Designing a minibinder against LptE

A surface made of strands, loops and a short stretch of helix asks a binder for several kinds of chemistry at once. Aromatic rings need covering, exposed backbone needs hydrogen-bond partners, and charged side chains need either water or an opposite charge. That is the problem posed by this site on the LPS-assembly lipoprotein LptE from Acidobacteriota.

The target sequence: MKTRLLAVLASLSLGGLSACGYHLVGTGAGNLPSHLAKLYVAPLVNQTGRAELDQRLSEELSQEWLRRGRFQLVGSAEEADAVLSGTLVAVNVTPVQFDAQGRATQYQLLVVADMKLADRTGDKPKELWHEPRLSRTVTYEVDASAVDYFDRELEAIERLSREFARAVVVSVLEGF

The starting design, a 72-residue minibinder that meets the site with two helices: RAEEIIQEYQEFKEETQESHNEIYRALRRALRRTRNPQLRRQYRQEARQEVQRQQEALDRKYLIMMGLLALA

The two are predicted to dock like this:
Amino acid sequence: MKTRLLAVLASLSLGGLSACGYHLVGTGAGNLPSHLAKLYVAPLVNQTGRAELDQRLSEELSQEWLRRGRFQLVGSAEEADAVLSGTLVAVNVTPVQFDAQGRATQYQLLVVADMKLADRTGDKPKELWHEPRLSRTVTYEVDASAVDYFDRELEAIERLSREFARAVVVSVLEGF
Amino acid sequence: RAEEIIQEYQEFKEETQESHNEIYRALRRALRRTRNPQLRRQYRQEARQEVQRQQEALDRKYLIMMGLLALA
Repeated sequence: MKTRLLAVLASLSLGGLSACGYHLVGTGAGNLPSHLAKLYVAPLVNQTGRAELDQRLSEELSQEWLRRGRFQLVGSAEEADAVLSGTLVAVNVTPVQFDAQGRATQYQLLVVADMKLADRTGDKPKELWHEPRLSRTVTYEVDASAVDYFDRELEAIERLSREFARAVVVSVLEGF
Repeated sequence: RAEEIIQEYQEFKEETQESHNEIYRALRRALRRTRNPQLRRQYRQEARQEVQRQQEALDRKYLIMMGLLALA
């Protein structure tokens, strides 16, 4: 098959964790420990100039964990068996398409976060999972002749926040 | 140099984001203080127009930045 370009793209999925599957299955290591029942989703530390996005992402994280039903969400780290925490390191909105008058008609919204999950049941915190540059993008269109940037951006942020939360939860559950 | 061109754009972008944040907060405050549907629609329209205007200015800065970088 001459489509080895697709194989190169698949290798970017970092199948190394998949290659370590025998170690995880054979040792039991990498499974989400069953004693972790209570999760605290800490407010994200916001290193960006985008106010309130950290709160929205944290809310969507909590909602996605609730949808999955794996954890009981609690209100503080002191009550929790595990703590999900992170830092919002970049938020970029970039125009990617323009009309003949030089007005943007399409934008790309990018979020980059450093996310961690720690087991807090022992004497000292133990890192269970870490994604130092988890990123997600969405694109959205605007009608340059209509005043709709505000509404379209809000819709894009909501969509991205759900996709981000889903990506975090899937990565945590599959990273074991 | 390229870093200076990018940094000037990034500073303008950050100022624009701060202004958008202020507009969002002002809109939320206005909407909480008023139940009149016509006034609520007017406040939202004013916020939309200002956010759009500021975004168009930021996009022009982006195009200028890209043009300057292409000349380098």

All structures here are computed, and each mutation's effect is inferred from a predicted interface rather than measured. Every mutant is made from the incumbent, the best design so far, and compared with it.

Mutant 1. Changing K to V at position 13, R to Q at position 48 and V to I at position 51 lowers predicted affinity. In the incumbent, K13 on the first helix hydrogen-bonds to the target's N92 and V93 backbone. On the second, R48 lies against target F150 and forms a salt bridge with D151, while the binder's V51 meets target Y149. The mutant has no reliable placement, and the three effects cannot be separated.

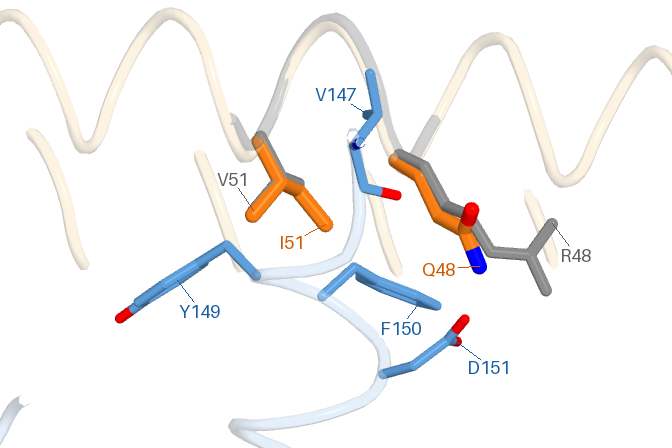
R to Q at 48 and V to I at 51, overlaid on the incumbent's pose, with old side chains gray, new ones orange and target V147, Y149, F150 and D151 blue. In every panel, a dashed line is a polar contact in that particular model; the text goes by what most predictions agree on, which may be fewer bonds.

Mutant 2. With R to Y at position 28, Q to I at position 52 and Q to M at position 55, the design ranks worse. The first helix's R28 pairs with target E52, and both glutamines, on the second helix, hydrogen-bond to target Y149. Removing the charge and both amides may cost those links, but the new complex is too uncertain to tell which matters.

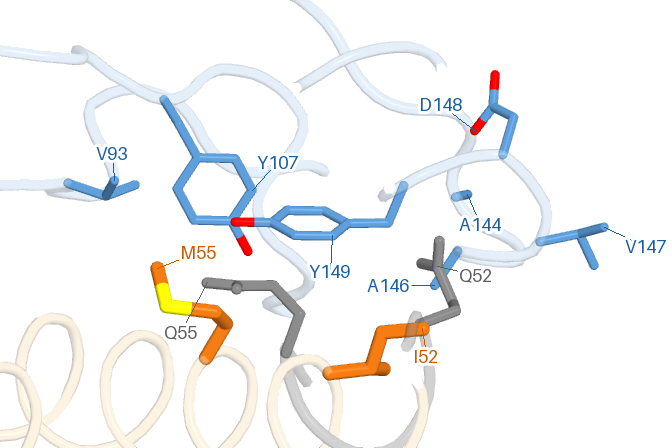
Q to I at 52 and Q to M at 55, near target Y107, V147 and Y149.

Mutant 3. Computed binding goes down sharply with R to F at position 25, V to L at position 51 and D to I at position 59. R25, on the first helix, has no lasting partner. On the second, V51 touches target Y149, and D59 rests against target P95 and Y107, hydrogen-bonding to the latter. Isoleucine cannot make that bond, though any of the three mutations could be responsible.

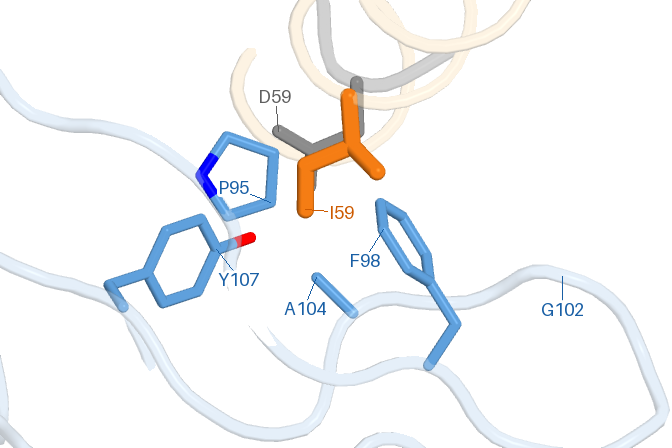
D to I at 59, overlaid on the incumbent's pose beside target P95, F98 and Y107.

Mutant 4. On its own, R to Y at position 28 scores below the incumbent. Tyrosine has no positive charge to offer the target's E52, and no dependable pose emerges. The lost salt bridge is a plausible cause.

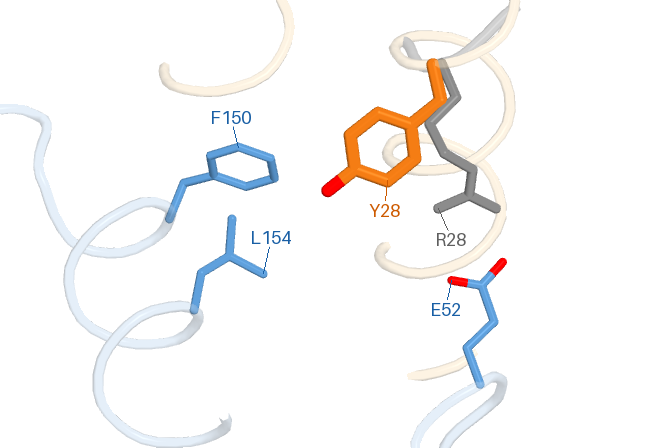
R to Y at 28, superimposed on the incumbent's pose near target E52, F150 and L154.

Mutant 5. A binder with Q to Y at position 55 is predicted to bind more weakly. The glutamine fits against two target tyrosines, Y107 and Y149, and hydrogen-bonds to the second. Another ring may be too bulky for that space, although its position cannot be established.

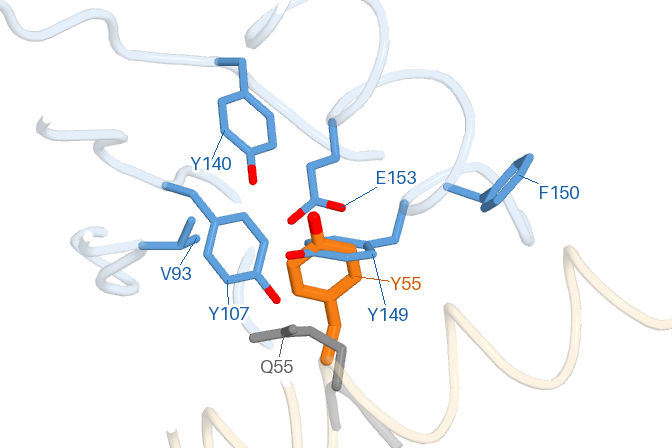
Q to Y at 55, laid over the incumbent's pose among target Y107, Y140 and Y149.

Mutant 6. Predicted affinity decreases greatly with Y to M at position 9. This first-helix tyrosine only grazes the target's V93, yet without it the binder finds no convincing placement. The contacts do not explain so large a loss.

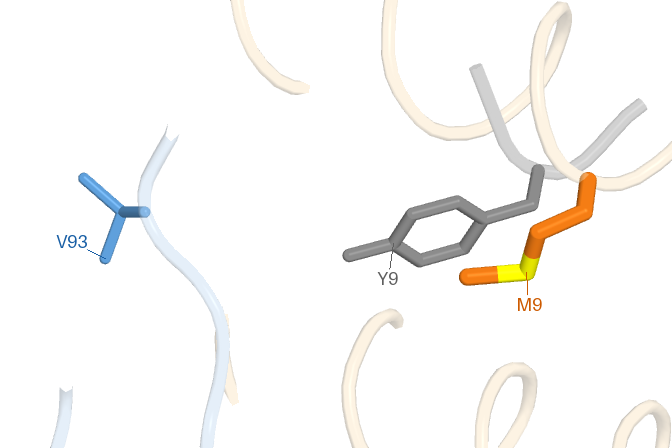
Y to M at 9, beside target V93.

Mutant 7. Changing L to M at position 27 leaves computed binding about the same. Neither side chain keeps up a contact with the target from this spot on the first helix, which fits a neutral exchange of similar hydrophobic residues. The starting design remains the incumbent.

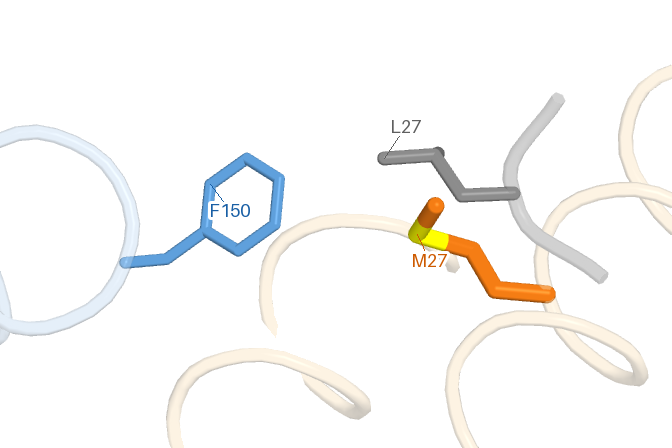
L to M at 27, shown with target F150.

Mutant 8. The design with R to I at position 44 ranks worse. This second-helix arginine has no consistent target partner, and the mutant's pose is uncertain, so direct contacts offer no explanation. Weaker long-range attraction to the target's acidic D151 is one possibility.

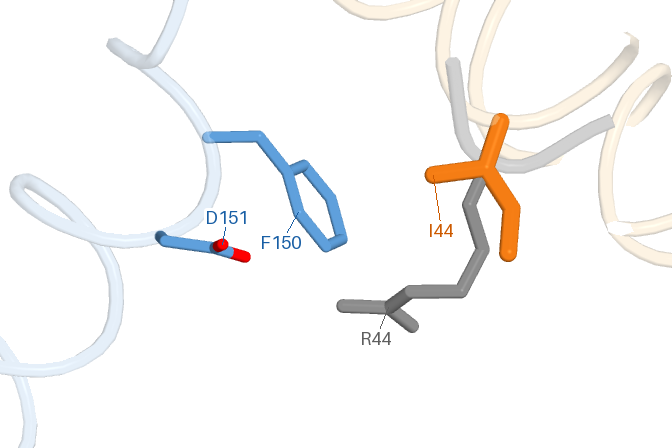
R to I at 44, shown with target F150 and D151.

Mutant 9. With Y to F at position 62, predicted affinity increases. The tyrosine, on the second helix, lies against the target's T94 and P95. Phenylalanine keeps both contacts and also reaches target F98, so a ring without the hydroxyl may better suit this largely nonpolar stretch of strand. This mutant becomes the incumbent.

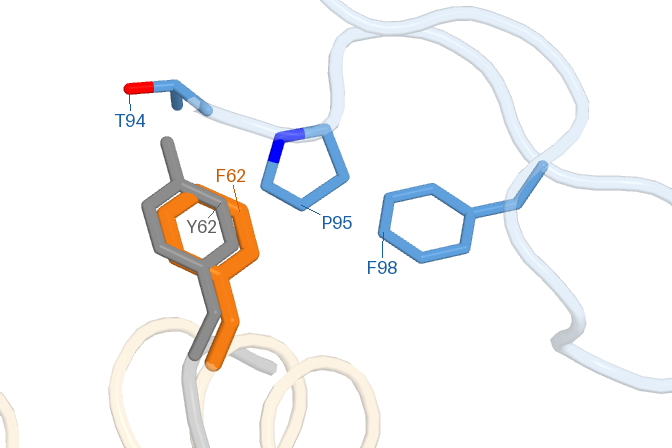
Y to F at 62, beside target T94, P95 and F98.

Mutant 10. Changing Q to G at position 55 sends computed binding far down. Glycine leaves no side chain to meet the target's Y107 and Y149, and its flexibility tends to destabilize helices. Either effect could explain why no clear pose is found.

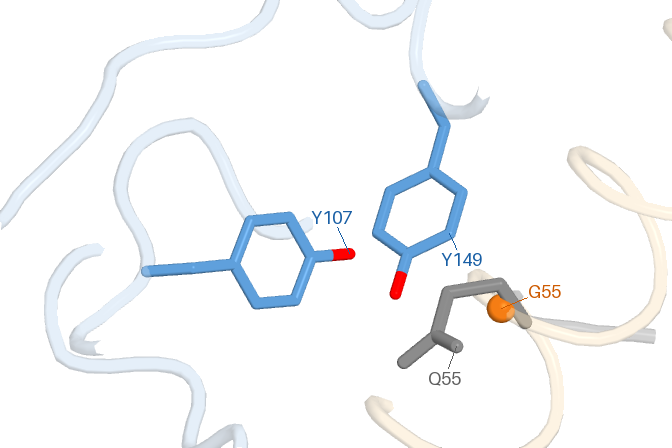
Q to G at 55, overlaid on the incumbent's pose beside target Y107 and Y149.

Mutant 11. Alone, V to I at position 51 scores far below the incumbent. Valine sits against the target's Y149, and isoleucine is just one carbon larger. The new placement is unreliable, but a tight space would fit both this result and the losses in mutants 1 and 3, which also enlarge this residue.

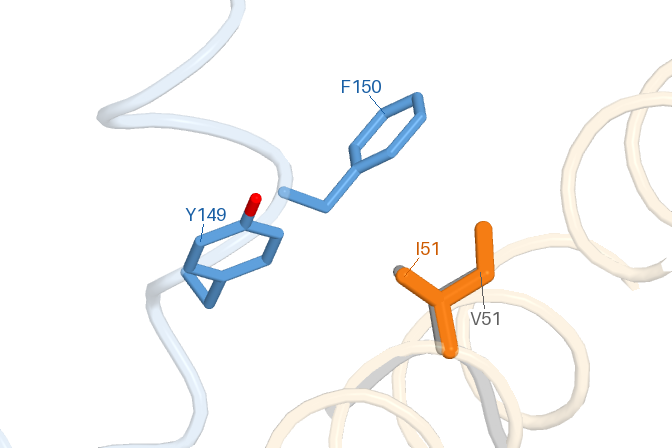
V to I at 51, superimposed on the incumbent's pose beside target Y149 and F150.

Mutant 12. Combining K to T at position 13, R to F at position 48 and F to I at position 62 greatly decreases predicted affinity. The mutations remove a lysine bonded to the target's V93 backbone, an arginine paired with its D151, and the ring covering its T94, P95 and F98. With three patches disturbed and no trustworthy pose, the blame cannot be assigned.

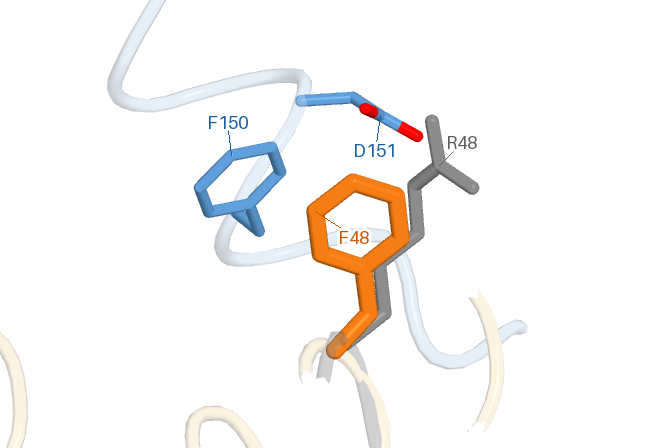
R to F at 48, laid over the incumbent's pose near target F150 and D151.

Mutant 13. A binder with Q to M at position 52 is predicted to bind much more weakly. In the incumbent, the glutamine touches target V147 and hydrogen-bonds to the backbone of D148 and Y149. Methionine has similar reach but no comparable polar group, suggesting that hydrogen bonding to the target's backbone matters here.

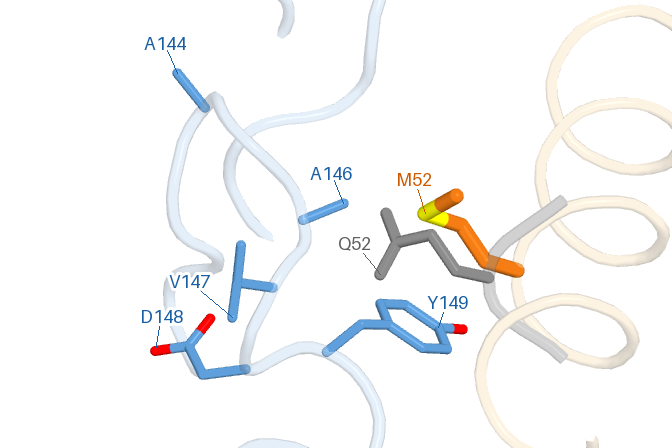
Q to M at 52, near target V147, D148 and Y149.

Mutant 14. With R to L at position 48, the design ranks far worse. Leucine could in principle cover the target's F150 as arginine does, but its side chain makes neither a salt bridge to D151 nor any hydrogen bond. The pose is unresolved, so a need for polar contacts here is only an inference.

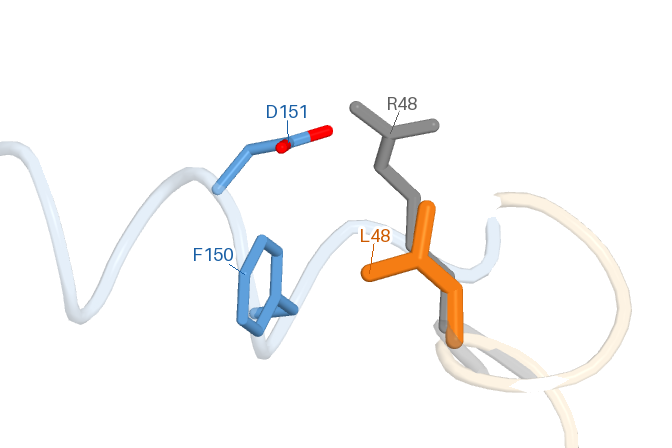
R to L at 48, overlaid on the incumbent's pose near target F150 and D151.

Mutant 15. Computed binding falls steeply with R to L at position 28, R to K at position 48 and L to E at position 63. The first mutation removes the partner of target E52, and the second keeps a positive charge for target D151 but alters its geometry. The third puts an acid where the second helix's leucine meets target F98 and G102. Any of these could hurt.

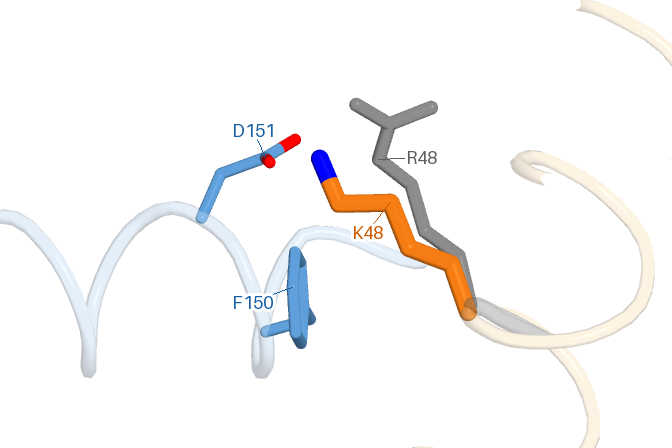
R to K at 48, superimposed on the incumbent's pose near target F150 and D151.

Mutant 16. On its own, R to Q at position 48 greatly increases predicted affinity. The salt bridge to target D151 goes, but glutamine hydrogen-bonds to the target's backbone at A146, V147, Y149 and F150 and nestles against the last two. An amide both donates and accepts hydrogen bonds, which probably suits this exposed backbone. The pose also shifts: the binder's K13 moves its backbone bond from target V93 to V91, its Q17 trades a bond to target R50 for contact with G49, its R44 reaches target F150, and its Q52 leaves target V147. This is the new incumbent. Mutant 1 carries the same mutation, whose benefit there may be masked by its companions, notably isoleucine at 51.

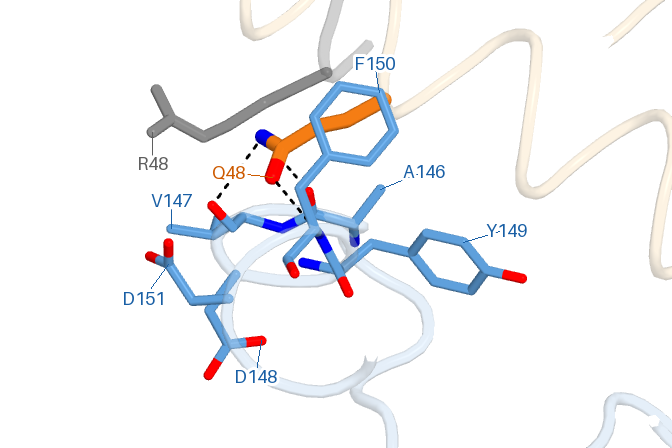
R to Q at 48, beside target residues A146 through D151.

Mutant 17. The combination of K to R at position 13, Q to N at position 55 and E to R at position 56 scores far below the incumbent. E56, on the second helix, forms a salt bridge with target R103, so an arginine there could be repelled. The other mutations may disturb K13's bonds to target V91 and N92, or Q55's contact with target Y107. Without a credible pose or separate tests, the cause stays open.

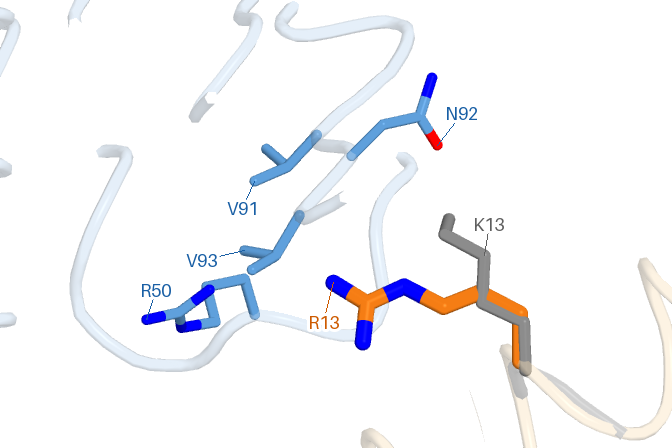
K to R at 13, laid over the incumbent's pose near target R50, V91, N92 and V93.

Mutant 18. With Y to R at position 24, Q to Y at position 52 and E to Q at position 56, the binder is predicted to bind more tightly. On the first helix, R24 keeps the tyrosine's contact with target F150 and adds a salt bridge to E153. Y52 exchanges glutamine's backbone bonds to target D143 and A146 for one to A104, still touching A146 and Y149 while extending to Y107, V142 and A144. The binder's Q56 stays against target R103 but loses the salt bridge. The new charge pair and broader packing may both help, though neither is tested alone, and all three mutations carry forward.

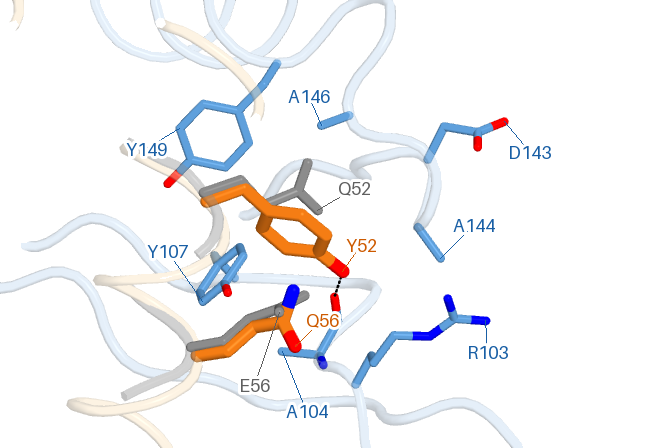
Q to Y at 52 and E to Q at 56, among target R103, A104, Y107, A146 and Y149.

Mutant 18 is the best design overall, ranking far better than the start and having a confidently predicted interface. It carries Y to R at position 24, R to Q at position 48, Q to Y at position 52, E to Q at position 56 and Y to F at position 62.

The final sequence: RAEEIIQEYQEFKEETQESHNEIRRALRRALRRTRNPQLRRQYRQEAQQEVYRQQQALDRKFLIMMGLLALA

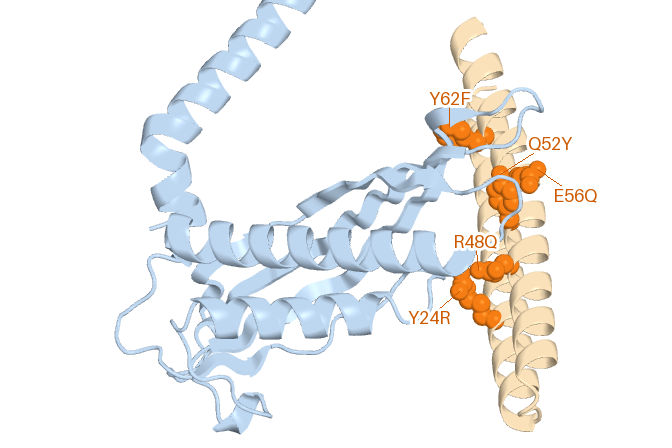
The whole final complex, with the target pale blue, the binder pale orange and side chains that differ from the start as orange spheres.

The predictions favor a binder that surrounds the target's Y149 and F150 while hydrogen-bonding to the nearby backbone. Glutamine at binder position 48 does both and gives the clearest gain, with the small A47 and V51 alongside. Position 52 appears to need a side chain that packs and also bonds to backbone, as glutamine and tyrosine do. Arginines at 24 and 44 flank target F150 and pair with its acidic neighbors E153 and D151.

Along the strands, the favored design sets Q55 and D59 against target Y107, phenylalanine at 62 over target T94 and P95, and leucine at 63 against target F98. The first helix adds polar links, from K13 to target V91 and N92 and from N21 to target G49.

The predictions disfavor enlarging the binder's V51, putting glycine or tyrosine at 55, and using purely hydrophobic side chains at 48 or 52. They also argue for keeping its Y9, R28 and R44, even where contacts show little reason. On this target, computed binding is best when the aromatic surface is covered and the backbone beside it still has polar partners.